Side-chain preferences of a nanobody modelled against Rad50

The target is the DNA repair protein Rad50 from Arcobacteraceae, possibly a single domain of it: MNAKIKQLKDILEDDALLELDETIKEVSKNIKTEDDKEELQYLKDLKKYFEEVLVAISKDELEVEQAEDILAVLNEMQLEDDI

The starting binder is a nanobody of 125 residues: EVQLVESGGGLVQPGGSLRLSCAASGFTFSEYFMYWVRQAPGKGLEWVSEIFPLINIKKYPQSVRGRFTISRDNAKNTLYLQMNSLRPEDTAVYYCAKPDVPFSDNSDNVEGLVRGQGTLVTVSS

Structure prediction before any mutation:
Amino acid sequence: MNAKIKQLKDILEDDALLELDETIKEVSKNIKTEDDKEELQYLKDLKKYFEEVLVAISKDELEVEQAEDILAVLNEMQLEDDI
Amino acid sequence: EVQLVESGGGLVQPGGSLRLSCAASGFTFSEYFMYWVRQAPGKGLEWVSEIFPLINIKKYPQSVRGRFTISRDNAKNTLYLQMNSLRPEDTAVYYCAKPDVPFSDNSDNVEGLVRGQGTLVTVSS
């Protein structure tokens, strides 16, 4: 497995999905506004997308350039994360 | 401002090929699921193809599988649909479409997608 693809897999499995599950649980408990509901739906959609990325990795269907692009997006999300 | 501008439609004979393009602007193109949907005369919208953001996953209904290929060029903010082995029943207005938010897969609700003006494809002798 290429180092970038392995890095992406590890971040998704060991960090991003775990944090996302915790955030989904917390937001689900405290829904008060329409913005809260929209945030919850976005978090669930993002979780589904990360799960599809892991499926693509497990099938050896992800290229190194794609992994690099996703890693860059994950880094940008951490800088803009307000969860 | 979000803009989706489709092009490449026209009149083609059965068995022919066309390549549709969609120029996108006003959003971070690479982070969105992108779709082609079509509307045949007198019919509702039909999902035709889906491409995932950032990964090379593409999905098609059985009616077009093996004949149509969706692709994207994130550097050019452009979505493509290569249509081969065209049939009269492929006659429709074809729309480039996107969900409201990044990384959202709305393939089950094509009526809720943001669409451009469309490009007419006519397959006839």

Residues are numbered sequentially along each chain, not by an antibody scheme. The site is mostly helical, combining the target's aromatic and aliphatic Y42, L46, Y49, I70, V73 and M77 with charged residues, most of them acidic. At the outset, binder F33 in CDR1, F52, P53 and I55 in CDR2, and F103 in CDR3 gather around target Y49. All structures and outcomes here are computed, and none has been measured in a laboratory. Each round edits the working design, the best so far, and is judged against it.

1. What L54→Q does, in the model, is sharply reduce binding. The binder's CDR2 leucine rests against target I70 and V73, whereas the glutamine variant cannot be placed reliably on the target. A polar amide is probably a poor partner for these aliphatic side chains, and the leucine stays.

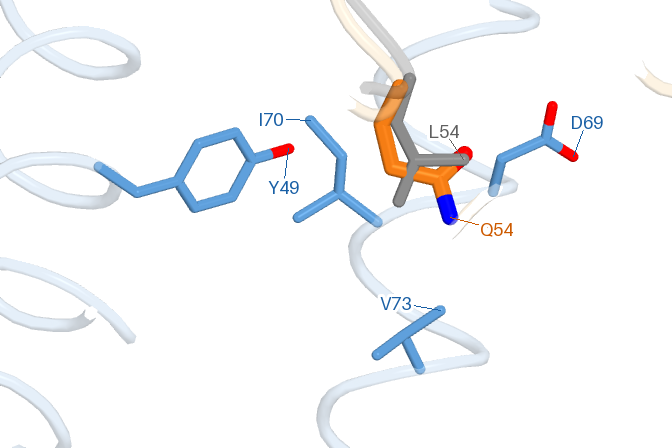
L54→Q is shown near target Y49, D69, I70 and V73, with the old side chain gray, the new one orange and target residues blue. Only one of the repeated predictions is pictured each time, with dashes for its possible hydrogen bonds; the discussion ignores those that don't recur across predictions.

2. Predicted binding after F52→R is much weaker. The CDR2 phenylalanine lies against target Y49 and E52, and with arginine no dependable complex emerges. Although arginine could in principle pair with the glutamate, a charge seems poorly tolerated so near the tyrosine ring. The edit is dropped.

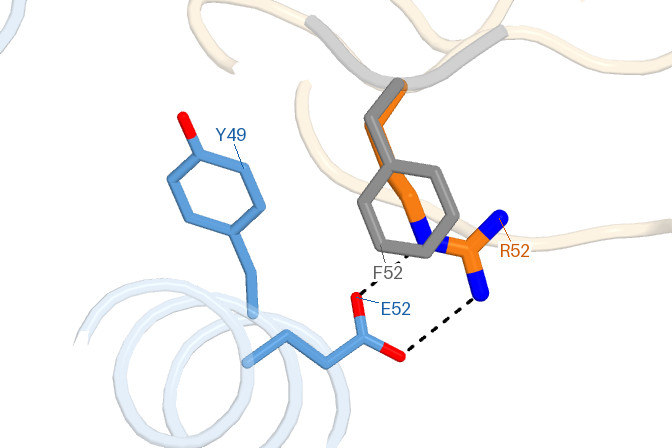
F52→R is shown beside target Y49 and E52.

3. E31→L and P53→L together yield a binder predicted to be far looser, and neither is kept. Binder E31 sits near the like charge of target E76, while binder P53 contacts target Y49 and hydrogen-bonds to it through the backbone. The variant's placement is uncertain. Losing proline may unsettle CDR2, but the two effects cannot be separated.

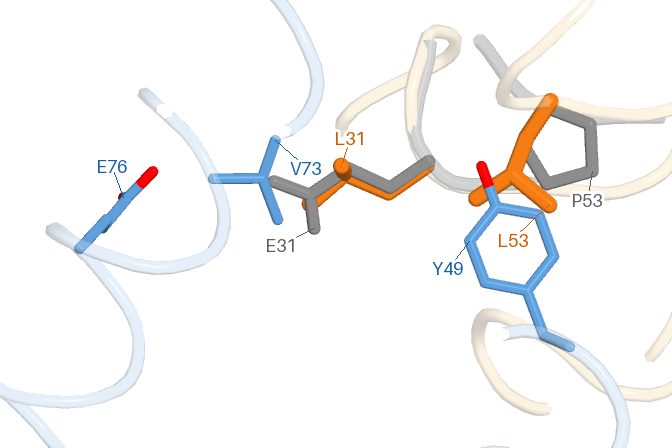
E31→L and P53→L are laid onto the earlier design's pose, with target Y49, V73 and E76.

4. F33→Y with L54→K counts as a loss for predicted binding. Binder F33 meets target Y49 and binder L54 meets target I70 and V73, but the variant gives no trustworthy contacts for comparison. In light of round 1, lysine on a nonpolar patch is the likelier cause, though it is not tested alone. Both edits are discarded.

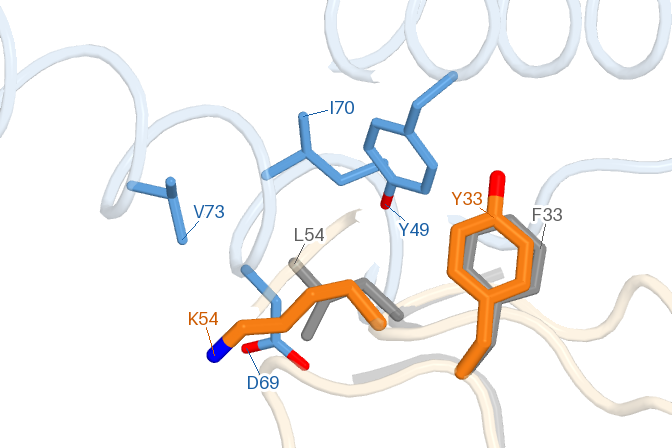
F33→Y and L54→K appear with target Y49, D69, I70 and V73.

5. The computed effect of F103→M is to cut binding severely. This CDR3 ring nestles among target L46, Y49, V73 and M77, and with methionine the model finds no convincing arrangement. Since methionine is also hydrophobic, the ring's shape and rigidity probably matter. Phenylalanine is retained.

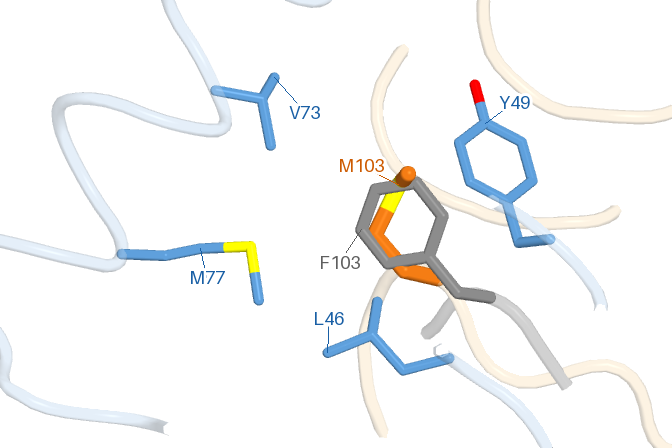
F103→M is drawn among target L46, Y49, V73 and M77.

6. Modelled binding after V101→R is stronger. The CDR3 valine has no lasting contact with the target, whereas arginine forms a salt bridge with target E39 and lies against target Y42. Its length and positive charge apparently engage a surface that valine cannot reach. The edit enters the working design.

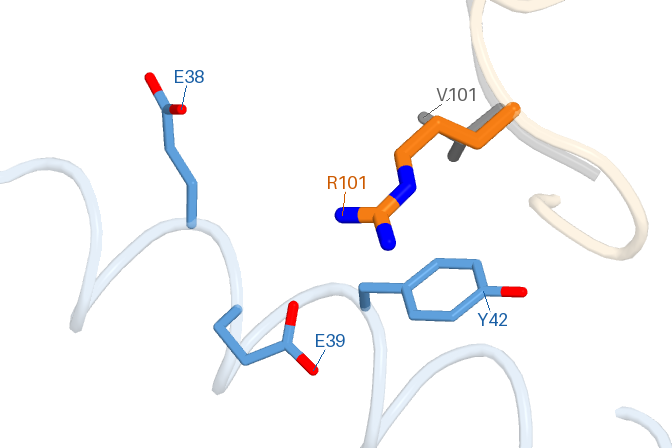
V101→R is shown with target E38, E39 and Y42.

7. F33→Y, applied alone, yields a binder predicted to be about equivalent to the working design. Either ring rests on target Y49, suggesting that the added hydroxyl is accommodated but contributes little. The binder keeps F33.

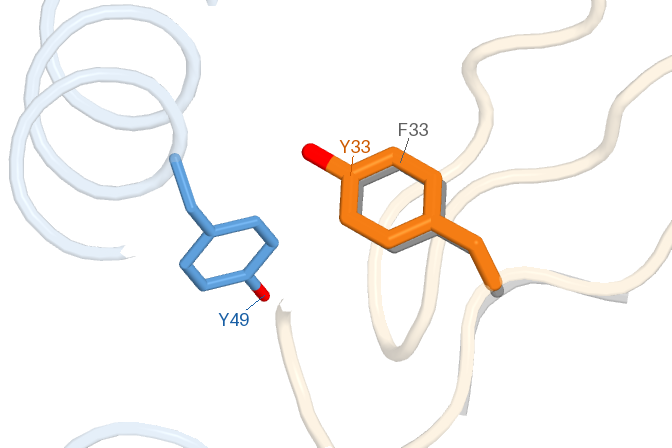
F33→Y appears beside target Y49.

8. S104→Y is a setback for predicted binding and is not kept. The CDR3 serine hydrogen-bonds to target D45. Tyrosine trades that bond for packing against target Y42 and D45, while binder E31 gains contact with target V73. The added surface seemingly cannot replace a small, well-placed hydroxyl.

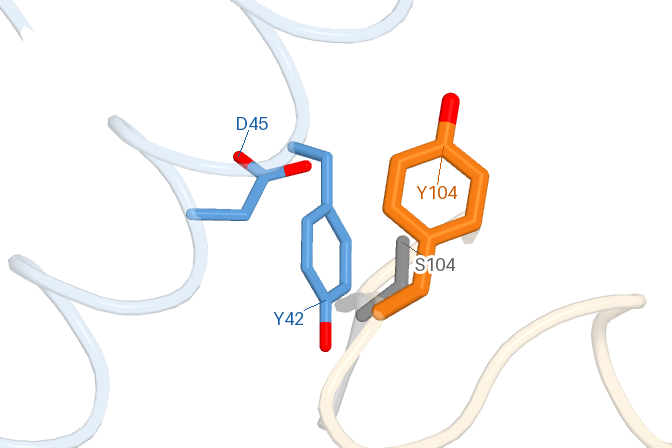
S104→Y is drawn with target Y42 and D45.

9. What I57→H and D100→E jointly do is improve predicted binding, and both are carried forward. In CDR2, I57 only grazes target E52 and A56, while histidine settles against A56, although binder I55 loses contact with target V53. Neither acid at binder position 100 touches the target consistently. The histidine offers the more visible explanation, but neither edit is isolated.

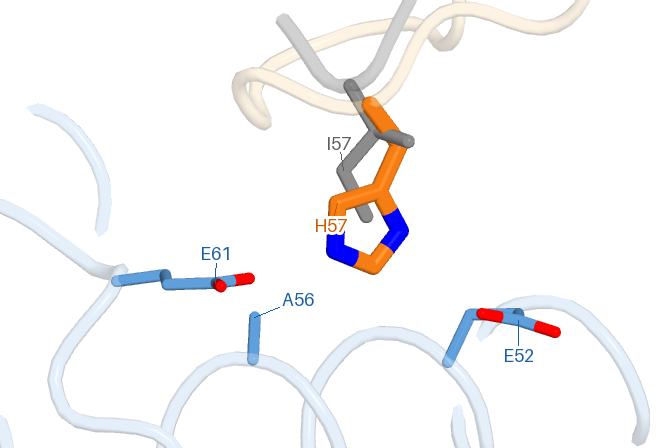
I57→H is shown near target E52, A56 and E61.

10. Binding after F52→V is predicted to be stronger, and valine joins the working design. It maintains contact with target Y49 but leaves target E52, which gains a salt bridge to binder K59. The backbones of binder L54 and I55 now hydrogen-bond to target Q66, replacing a bond from binder N56. A smaller nonpolar residue may let CDR2 seat more favorably.

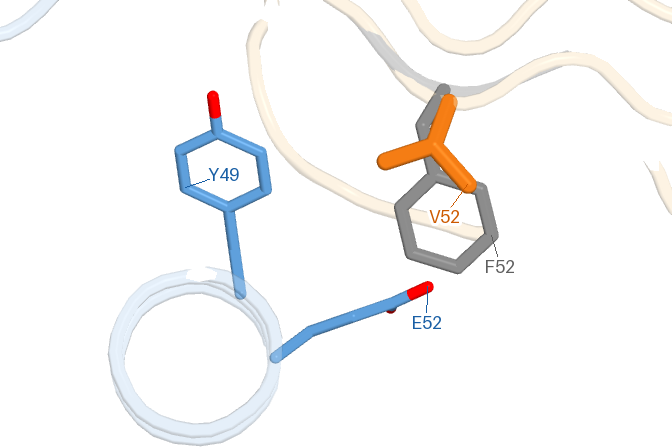
F52→V appears with target Y49 and E52.

11. E31→H yields a binder of about the same computed strength. Histidine removes the like-charge pairing with target E76 and touches target V73. These apparently helpful changes do not explain the flat result, and the binder retains E31.

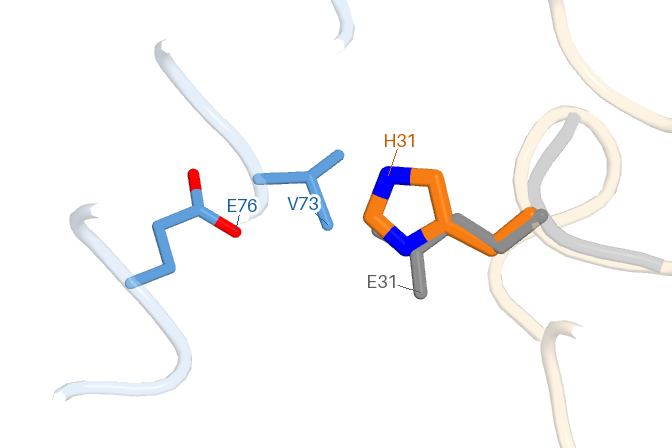
E31→H is drawn near target V73 and E76.

12. S107→H is essentially neutral for predicted binding and is not adopted. The CDR3 serine hydrogen-bonds to target D45, while histidine merely brushes target K48. That bond appears dispensable, perhaps because binder S104 also engages the same aspartate.

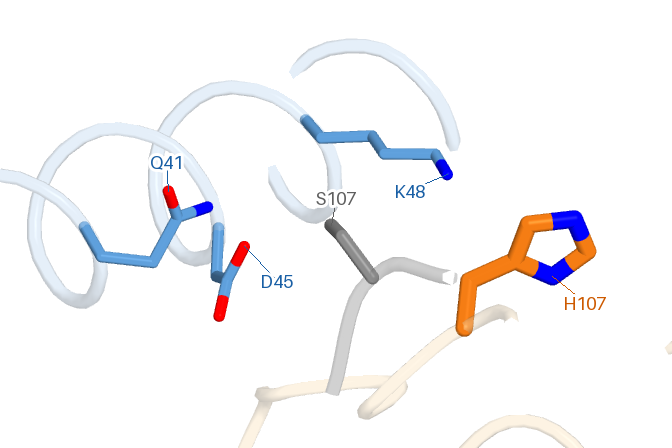
S107→H is shown with target Q41, D45 and K48.

13. What L54→R does is greatly weaken modelled binding. Binder L54 now lies against target D69 and I70, with its backbone bonded to target Q66, and the arginine variant has no reliable placement. Even with an acid nearby, the position seems to need a nonpolar side chain, consistent with the glutamine and lysine variants. Leucine remains.

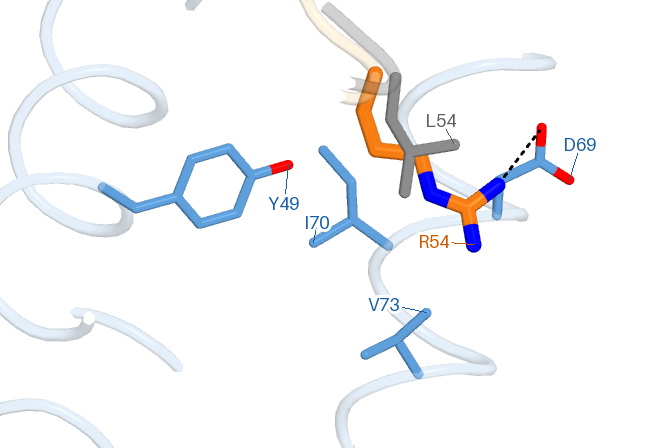
L54→R appears among target Y49, D69, I70 and V73.

14. Expected binding after F33→Y and V52→E is far weaker, and both are rejected. The tyrosine stays on target Y49 and adds a hydrogen bond to target E52. The binder's new glutamate, however, gives up valine's contact with target Y49 and approaches the like charge of target E52. Binder H57, K59 and P102 lose interactions with target A56, E52 and Y42, respectively. Because F33→Y was neutral earlier, the misplaced charge is the probable cause.

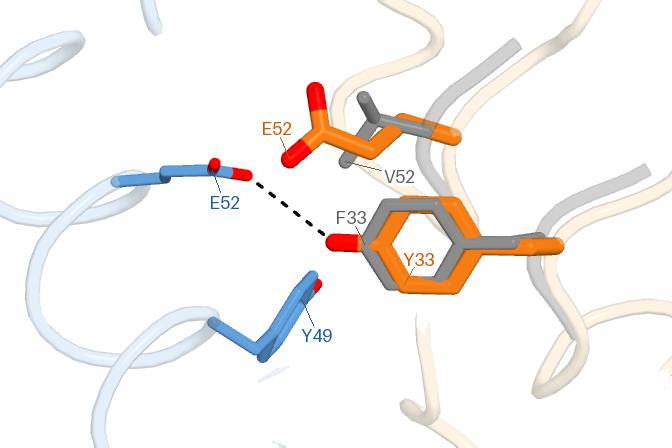
F33→Y and V52→E are drawn with target Y49 and E52.

15. S104→R yields a much looser binder in the prediction. Serine fits against target Y42 and D45 and hydrogen-bonds to the latter. Arginine still touches Y42 and forms salt bridges with target E38 and D45, while binder D105 loses its packing on target K48 and its like-charge contact with D45. The new bridges would suggest a gain, so the cost may lie in bulk, as with tyrosine. Serine stays.

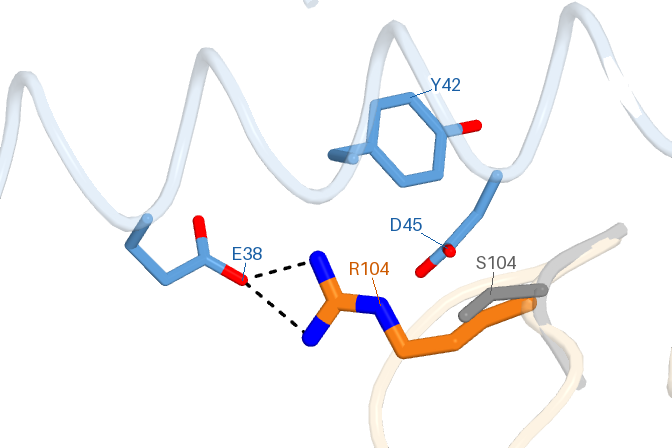
S104→R is shown beside target E38, Y42 and D45.

16. F33→Y with R101→H amounts to a loss in computed binding, and neither is retained. Tyrosine again contacts target Y49 and E52. Histidine preserves packing on target Y42 but lacks the salt bridge to target E39, and binder P102 and S104 lose interactions with Y42. Given round 7, the shorter, mostly uncharged histidine is the likelier cause.

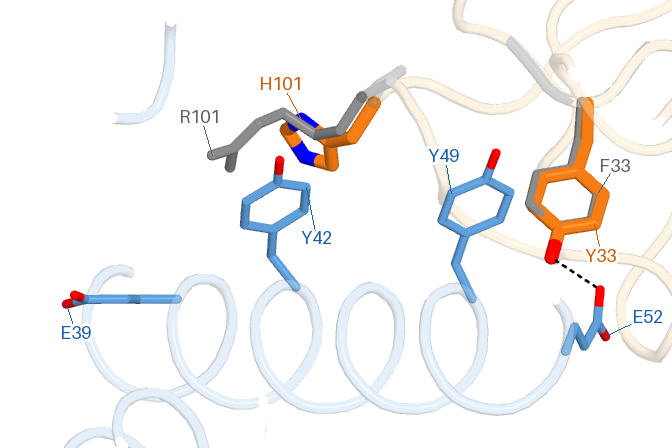
F33→Y and R101→H appear with target E39, Y42, Y49 and E52.

17. The combined effect of F33→L and S104→G is to reduce predicted binding, so both are set aside. Leucine fails to hold the ring's contact with target Y49. Glycine only skims target Y42 and D45 and lacks serine's hydrogen bond, although the backbone of binder D105 gains one to D45. Either loss could account for the decline.

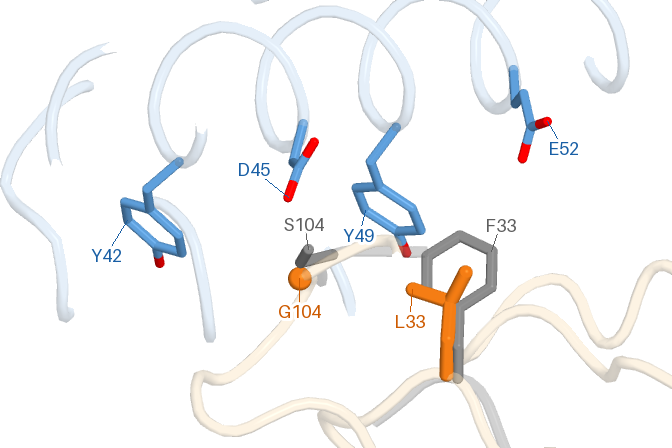
F33→L and S104→G are drawn with target Y42, D45, Y49 and E52.

18. Modelled binding after H57→T and D105→S is about the same, and the working design stands. Threonine forfeits histidine's packing on target A56 and hydrogen bond to target E61. Serine gives up a salt bridge to target K48 but removes a like charge near target D45, and binder I55 regains target V53. Gains and losses may cancel, or these contacts may matter little.

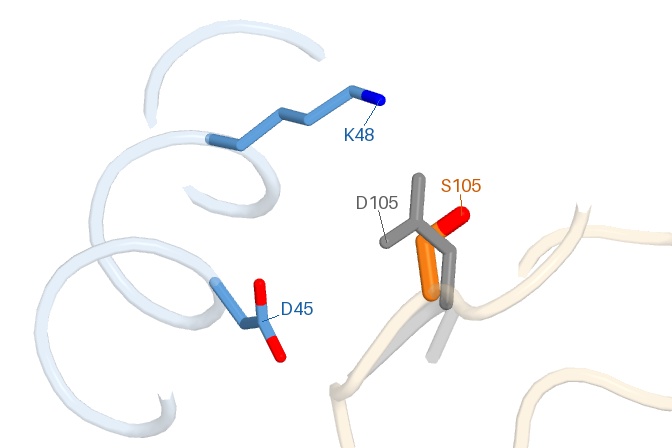
D105→S is shown near target D45 and K48.

The best design carries F52→V, I57→H, D100→E and V101→R, has a confidently modelled interface, and is predicted to bind far better than the start: EVQLVESGGGLVQPGGSLRLSCAASGFTFSEYFMYWVRQAPGKGLEWVSEIVPLINHKKYPQSVRGRFTISRDNAKNTLYLQMNSLRPEDTAVYYCAKPERPFSDNSDNVEGLVRGQGTLVTVSS

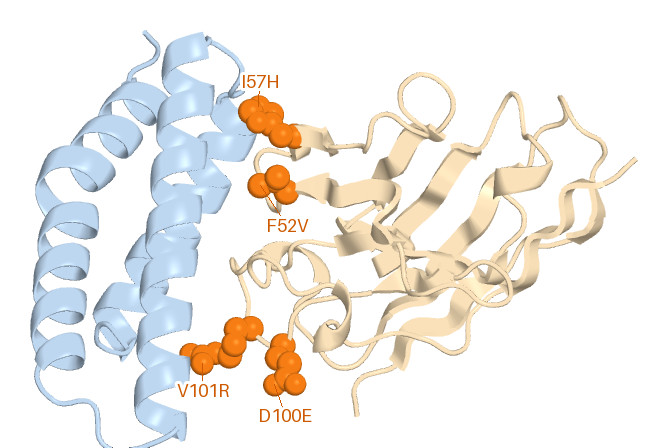
The whole final complex shows the target in pale blue and the binder in pale orange, with side chains that differ from the start as orange spheres.

The predictions favor a nonpolar center built around target Y49 and its hydrophobic neighbors. On the binder, this means phenylalanine at 103, leucine at 54 and a compact valine at 52, probably supported by an aromatic ring at 33 and proline at 53. Around that center they favor well-placed polar contacts: binder R101 reaching target E39 and Y42, the small binder S104 bonding to target D45, and a CDR2 seated so that its backbone meets target Q66 and its K59 meets target E52. Binder positions 31 and 107 tolerate histidine, and 57 and 105 tolerate the paired change examined.

The predictions disfavor polar or charged side chains at binder position 54, either charge at 52, methionine at 103 and bulky residues at 104. Although the site is acidic, added positive charge is expected to help only where it fits, since arginine improves modelled binding at the previously unengaged position 101 and greatly weakens it at 52, 54 and 104.